Biochemist: The site on the HSA domain of Kluyveromyces lactis helicase SWR1 is a helical surface where greasy side chains lie among charged and polar ones. How does a minibinder cover the former while accommodating the latter?

The target is: ISVYYKEQSKHTFQDHLVNQGIVLSKSFQDSRRSQIAKARRVAQIIESHFKHIAGAEERKLKEEEKRKKNLAR

The starting binder is: SSEEEDSLEERLAVARELVRENAPALEEKGAENGNPMLLDDFYLTAMFAARESRSVEEVRERVEFAAEIYLAQ

Here is the predicted structure of the unmutated complex.
């Protein structure tokens, strides 16, 4: 048993800090996995966006070529 | 050409360059918004975007777009 009432508070505070350290370590690992998954999803969304733009531009150019070909008649 | 992809190392190098260029602005934005992980999140997204790209030109487009997304937060 602690000889000092402040020493009793220090032991309880130290236990709290150790438990927080354990919780933070596990939370950090889960947070990193979530961070990586989020970053990969953002990159995939960006890829889909640029693929959509490229496809739309290709269709627009094909329509313009058809129009020019028909007008040349 | 889609048949001749740039190497993974070249694509990653361009992404790293773009991260370095945007790092000051993202660090400032993160500090302003209380998000110290903003730059790290962008870095991960940039690396994924580079891996998914086929050329350094695609890397520039996707990573610059990613920078706009992260700076708008």
């Amino acid at each position: 048993i602690s000889v000092y009432y402040k020493e009793q508070s220090k032991h309880t505070f130290q236990d709290h800090l150790v438990n927080q350290g354990i919780v933070l370590s596990k939370s950090f690992q889960d947070s990193r996995r979530s961070q990586i998954a989020k970053a990969r999803r953002v990159a995939q969304i960006i890829e889909s966006h640029f693929k959509h733009i490229a496809g739309a531009e290709e269709r627009k150019l094909k329509e313009e070529e058809k129009r020019k070909k028909n007008l040349a008649r | 050409s889609s048949e001749e992809e740039d190497s993974l190392e070249e694509r990653l190098a361009v992404a790293r360059e773009l991260v370095r260029e945007n790092a000051p602005a993202l660090e400032e934005k993160g500090a302003e918004n209380g998000n110290p992980m903003l730059l790290d999140d962008f870095y991960l997204t940039a690396m994924f975007a580079a891996r998914e790209s086929r050329s350094v030109e695609e890397v520039r487009e996707r990573v610059e777009f990613a920078a706009e997304i992260y700076l708008a937060q």

Structural biologist: Its helices 2 and 3 lie along the target from Q35 to F50. Every structure and binding verdict here is computed, not measured. Each round changes the reference, meaning the best binder so far.

Biochemist: Which way does Y to W at position 70 push binding?

Structural biologist: Downward, by prediction. Y70 on helix 3 rests against target V42, whereas the variant cannot be placed reliably. The larger ring may fit poorly.

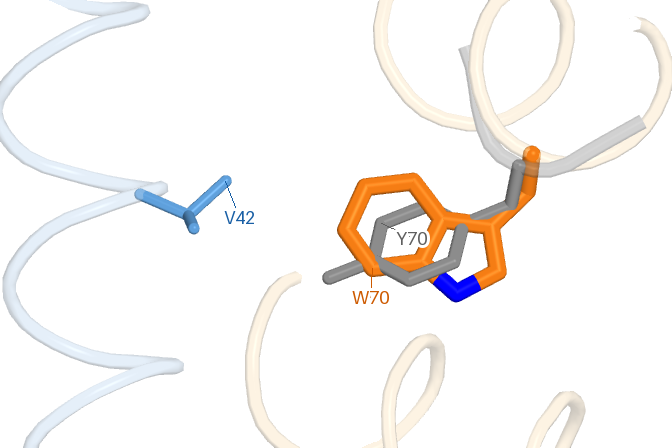
Y to W at position 70, with the old side chain gray, the new orange and target V42 blue. Here and below, any dashes link polar atoms that lie close in one sampled model; the text follows the consensus of the predictions, so the two can differ.

Biochemist: M to D at position 37 with L to K at position 38 would impair recognition. True?

Structural biologist: Not true; predicted recognition improves, making this the reference. On helix 2, position 37 grazes target Q35 before and after, while 38 has no lasting contact. The binder shifts, and charges may suit these spots better than greasy groups, but neither change can be credited alone.

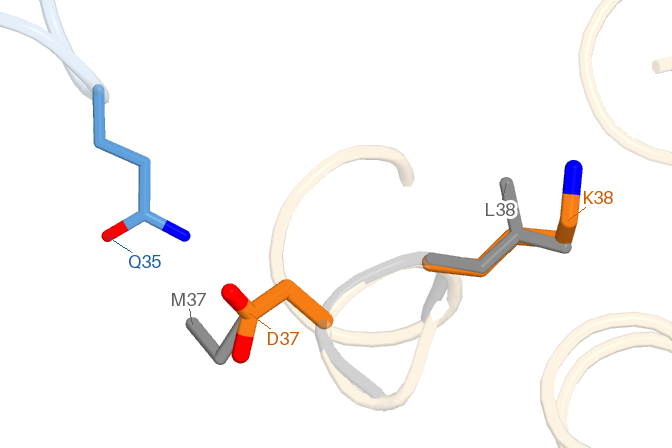
M to D at position 37 and L to K at position 38, with target Q35.

Biochemist: Does T to Y at position 45 give tighter binding than the reference?

Structural biologist: No, far weaker in the model. T45 on helix 2 nestles against target V42 and A43. Tyrosine leaves no convincing arrangement, probably because its ring needs too much room.

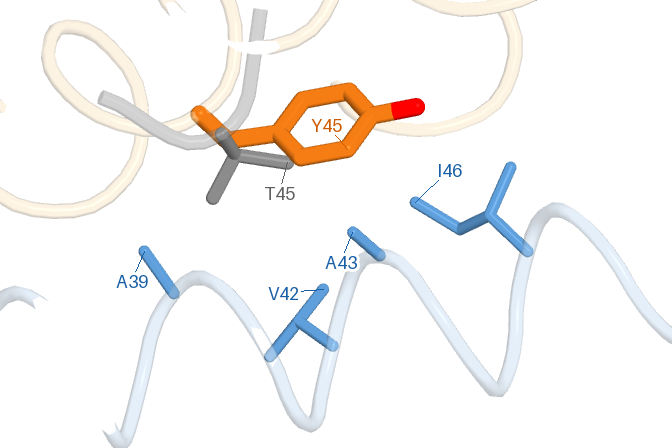
T to Y at position 45, with target A39, V42, A43 and I46.

Biochemist: With E to V at position 27 and L to V at position 39, would the binder lose grip?

Structural biologist: Yes, its predicted grip loosens. These positions, on helices 1 and 2, make no consistent target contact either way. Valine's low helix propensity might be responsible.

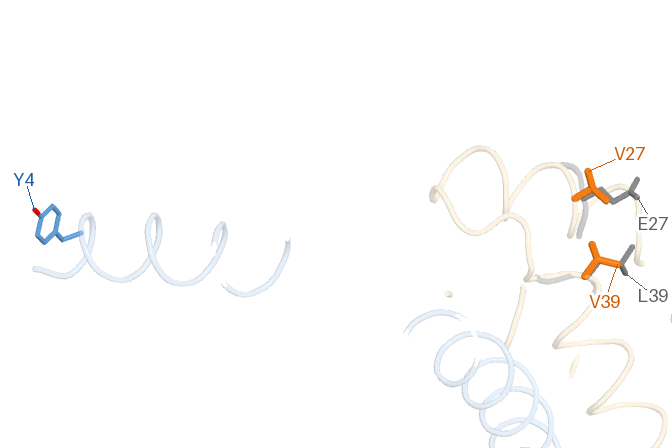
E to V at position 27 and L to V at position 39, with target Y4.

Biochemist: Is A to L at position 66 worth synthesizing for tighter binding?

Structural biologist: No, it is expected to bind far worse. A66 on helix 3 just brushes target I46, and with leucine the docking becomes uncertain. There may be no cavity to fill.

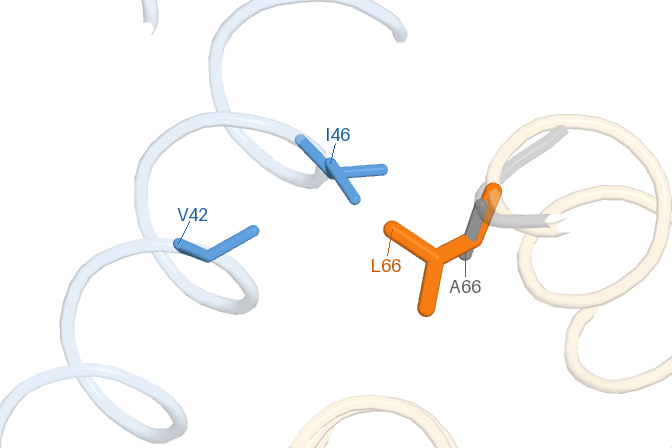
A to L at position 66, with target V42 and I46.

Biochemist: What is the effect of E to F at position 61?

Structural biologist: Negative, and strongly so in the prediction. E61 on helix 3 lies against target F50. Pairing aromatic rings sounds attractive, yet no dependable complex emerges, and the contacts don't say why.

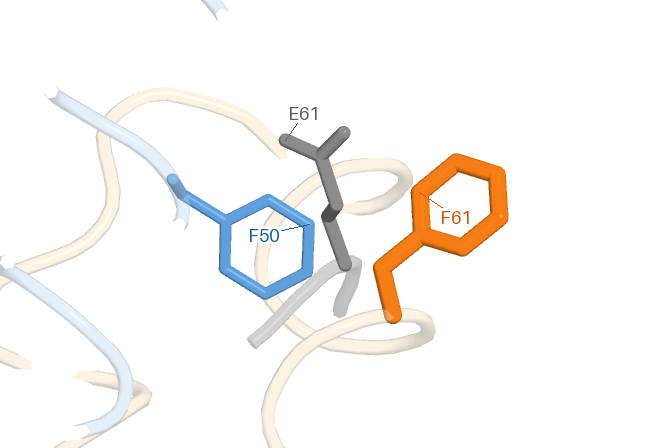
E to F at position 61, with target F50.

Biochemist: Where do Y to T at position 43 and R to N at position 62 send binding?

Structural biologist: Steeply downward, as modelled. Y43 on helix 2 has no regular target partner, but R62 on helix 3 spans target I46, E47 and F50. The variant has no credible placement. Losing arginine's reach is a plausible cause, though the changes aren't separated.

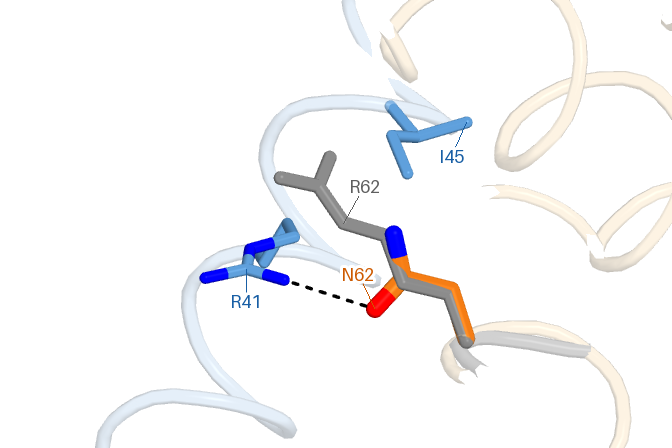
R to N at position 62, with target R41 and I45.

Biochemist: Y to F at position 43 with R to H at position 51 would impair recognition. True?

Structural biologist: True, predicted recognition suffers. Neither original helix 2 residue steadily engages the target, nor does H51. F43 now meets target V3 and Y4, while binder R16 reaches target Y4, and binder V19 and A23 reach target I1. These extra contacts, outside the main site, bring no net benefit.

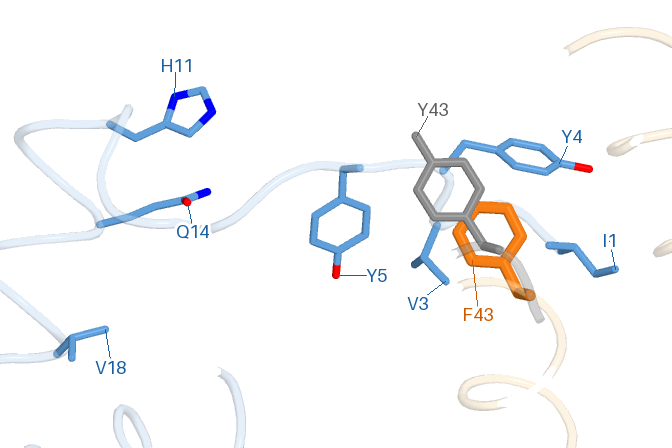
Y to F at position 43, with target residues including I1, V3 and Y4.

Biochemist: Does T to I at position 45 with R to W at position 62 bind more tightly?

Structural biologist: No, much less tightly, by prediction. T45 sits against target V42 and A43, and R62 against I46, E47 and F50, but the variant finds no trustworthy fit. Either bulkier replacement could crowd the interface.

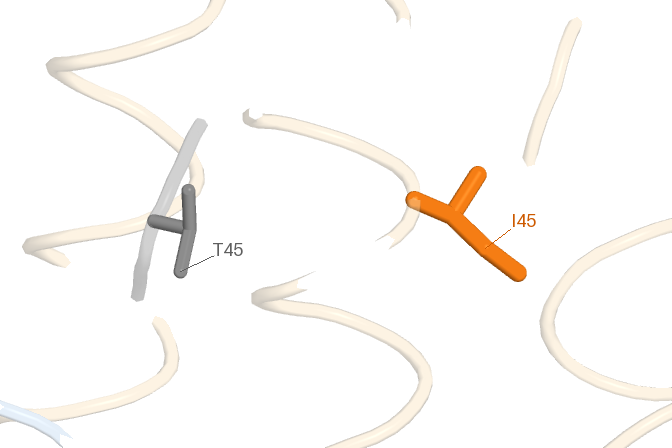
T to I at position 45, with no target residue near enough to draw.

Biochemist: Would I to V at position 69 cost grip?

Structural biologist: Yes, the modelled grip slackens. I69 on helix 3 presses on target I46. V69 instead meets target F13 and makes a backbone hydrogen bond to Q14, while binder N35 picks up target L24, K26 and S27. That relocation suggests the missing carbon helps hold the original site.

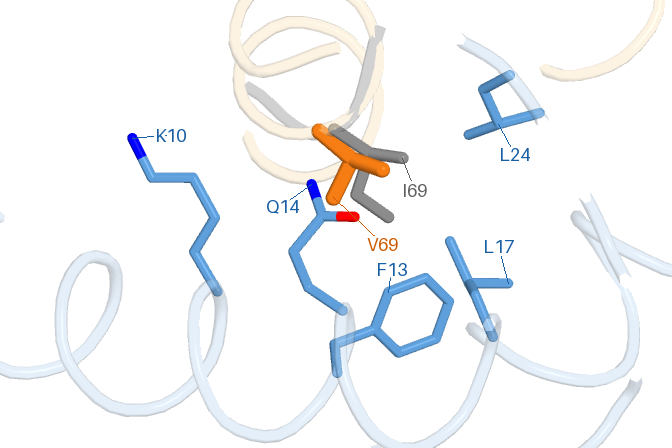
I to V at position 69, with target residues including F13, Q14 and L24.

Biochemist: Is Y to L at position 70 worth making?

Structural biologist: No, predicted binding is far worse. Y70 only skims target V42 in this reference, yet leucine leaves the placement unresolved. Since tryptophan also loses, tyrosine's particular shape or hydroxyl may matter.

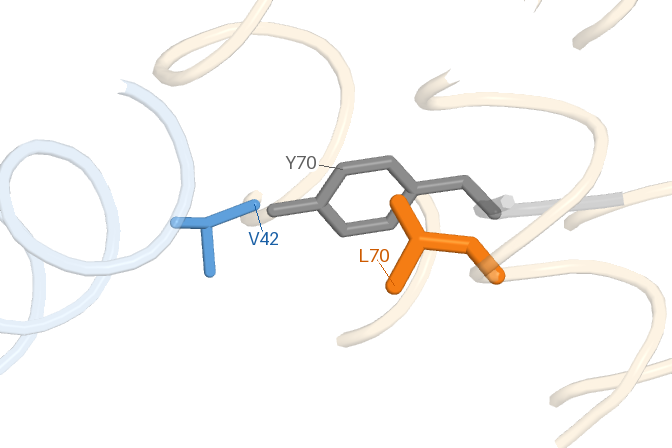
Y to L at position 70, with target V42.

Biochemist: What does L to F at position 39 do to binding?

Structural biologist: Neutral, as computed, so L39 stays. Neither side chain holds the target. Binder T45 gains contact with target A39, Y70 with target V42, and Q73 hydrogen bonds to the target's H16 backbone, without evident advantage.

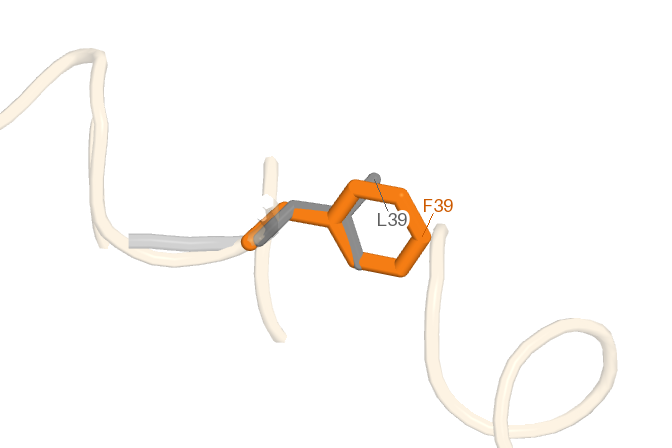
L to F at position 39, with no target residue within drawing range.

Biochemist: Which way do D to N at position 41 and F to Y at position 48 move binding?

Structural biologist: Sharply downward in the prediction. On helix 2, D41 hydrogen bonds to target Q35, and F48 covers target I36, A39 and R40. The variant has no well-defined binding mode. Removing the charge could weaken that bond, or the added hydroxyl could be costly to bury.

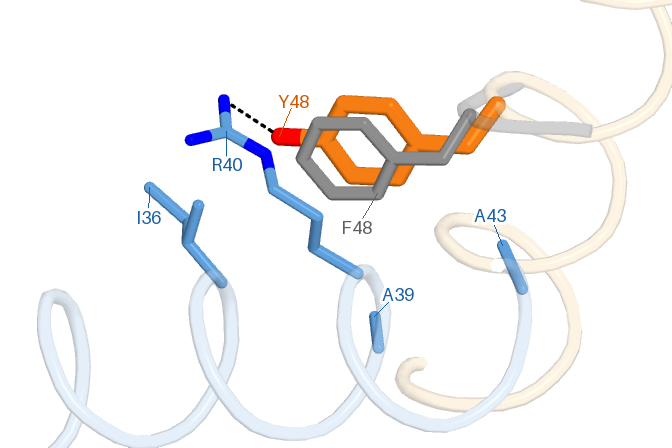
F to Y at position 48, with target I36, A39, R40 and A43.

Biochemist: F to Q at position 48, alone, would impair recognition. True?

Structural biologist: True, and severely, the model suggests. Without the ring against target I36, A39 and R40, no reliable complex appears. Flexible, polar glutamine probably cannot replace that broad nonpolar surface.

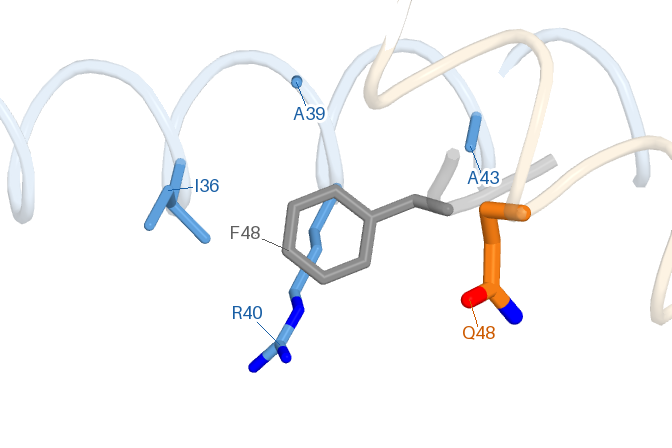
F to Q at position 48, with target I36, A39, R40 and A43.

Biochemist: Does A to T at position 49 bind more tightly than the reference?

Structural biologist: Yes, it is predicted to, and it becomes the reference. A49 on helix 2 lightly touches target A43; T49 brushes both A43 and I46 as the binder shifts. A little extra volume may improve the fit.

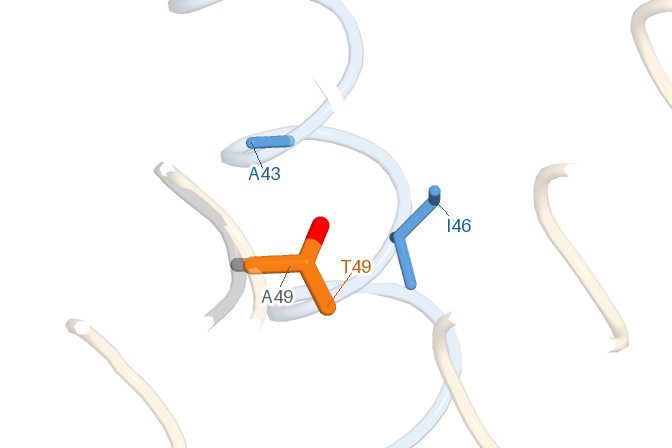
A to T at position 49, with target A43 and I46.

Biochemist: Would E to S at position 52 loosen the grip?

Structural biologist: No, the predicted grip tightens, and the change is kept. E52 on helix 2 puts a negative charge near target E47. Small, neutral serine scarcely reaches that residue and probably relieves the repulsion.

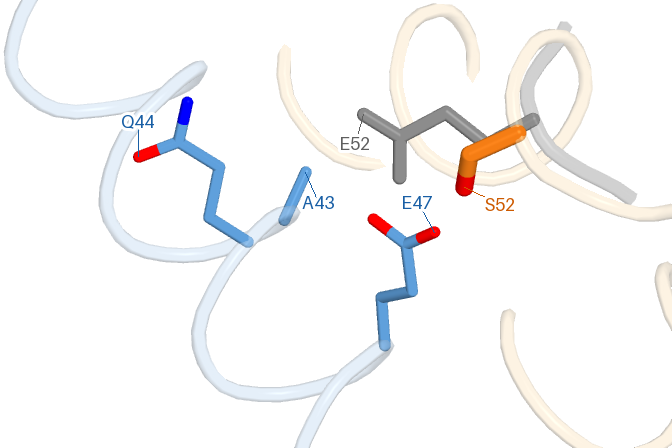
E to S at position 52, with target A43, Q44 and E47.

Biochemist: Which design comes out best overall?

Structural biologist: The one carrying D37, K38, T49 and S52. Its predicted binding is far better than the starting binder's, with moderate confidence in the interface.

Its sequence is: SSEEEDSLEERLAVARELVRENAPALEEKGAENGNPDKLDDFYLTAMFTARSSRSVEEVRERVEFAAEIYLAQ

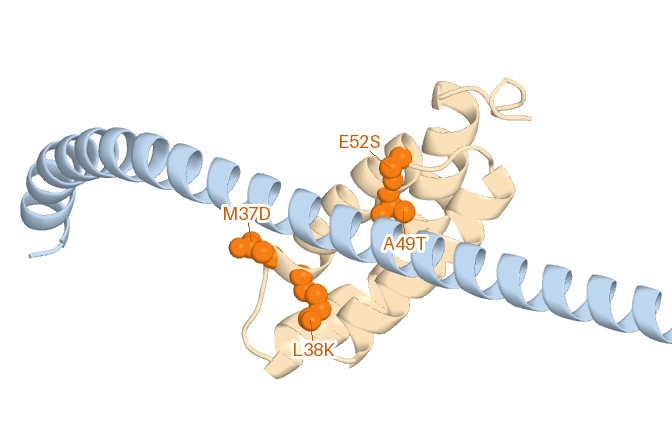
The whole final complex, with the target pale blue, the binder pale orange and side chains that differ from the start as orange spheres.

Biochemist: So what does this target want from a binder?

Structural biologist: The predictions favor close nonpolar packing with compatible polar edges. On helix 2, that means phenylalanine at 48 over target I36, A39 and R40, compact threonine at 45 against V42 and A43, and aspartate at 41 bonding to Q35. On helix 3, it means isoleucine at 69 against target I46, and the long, charged E61 and R62 beside target F50. Binder L44 covers target Q35, I36 and A39, and binder F65 covers I46, H49 and F50, though neither is varied, and D41 and R62 change only alongside other residues.

They also favor threonine at 49, a small neutral residue at 52, the D37 and K38 pair, and keeping Y70. They argue against bulk at 45 or 66, phenylalanine at 61, a polar replacement at 48, shortening 69, and a negative charge facing target E47.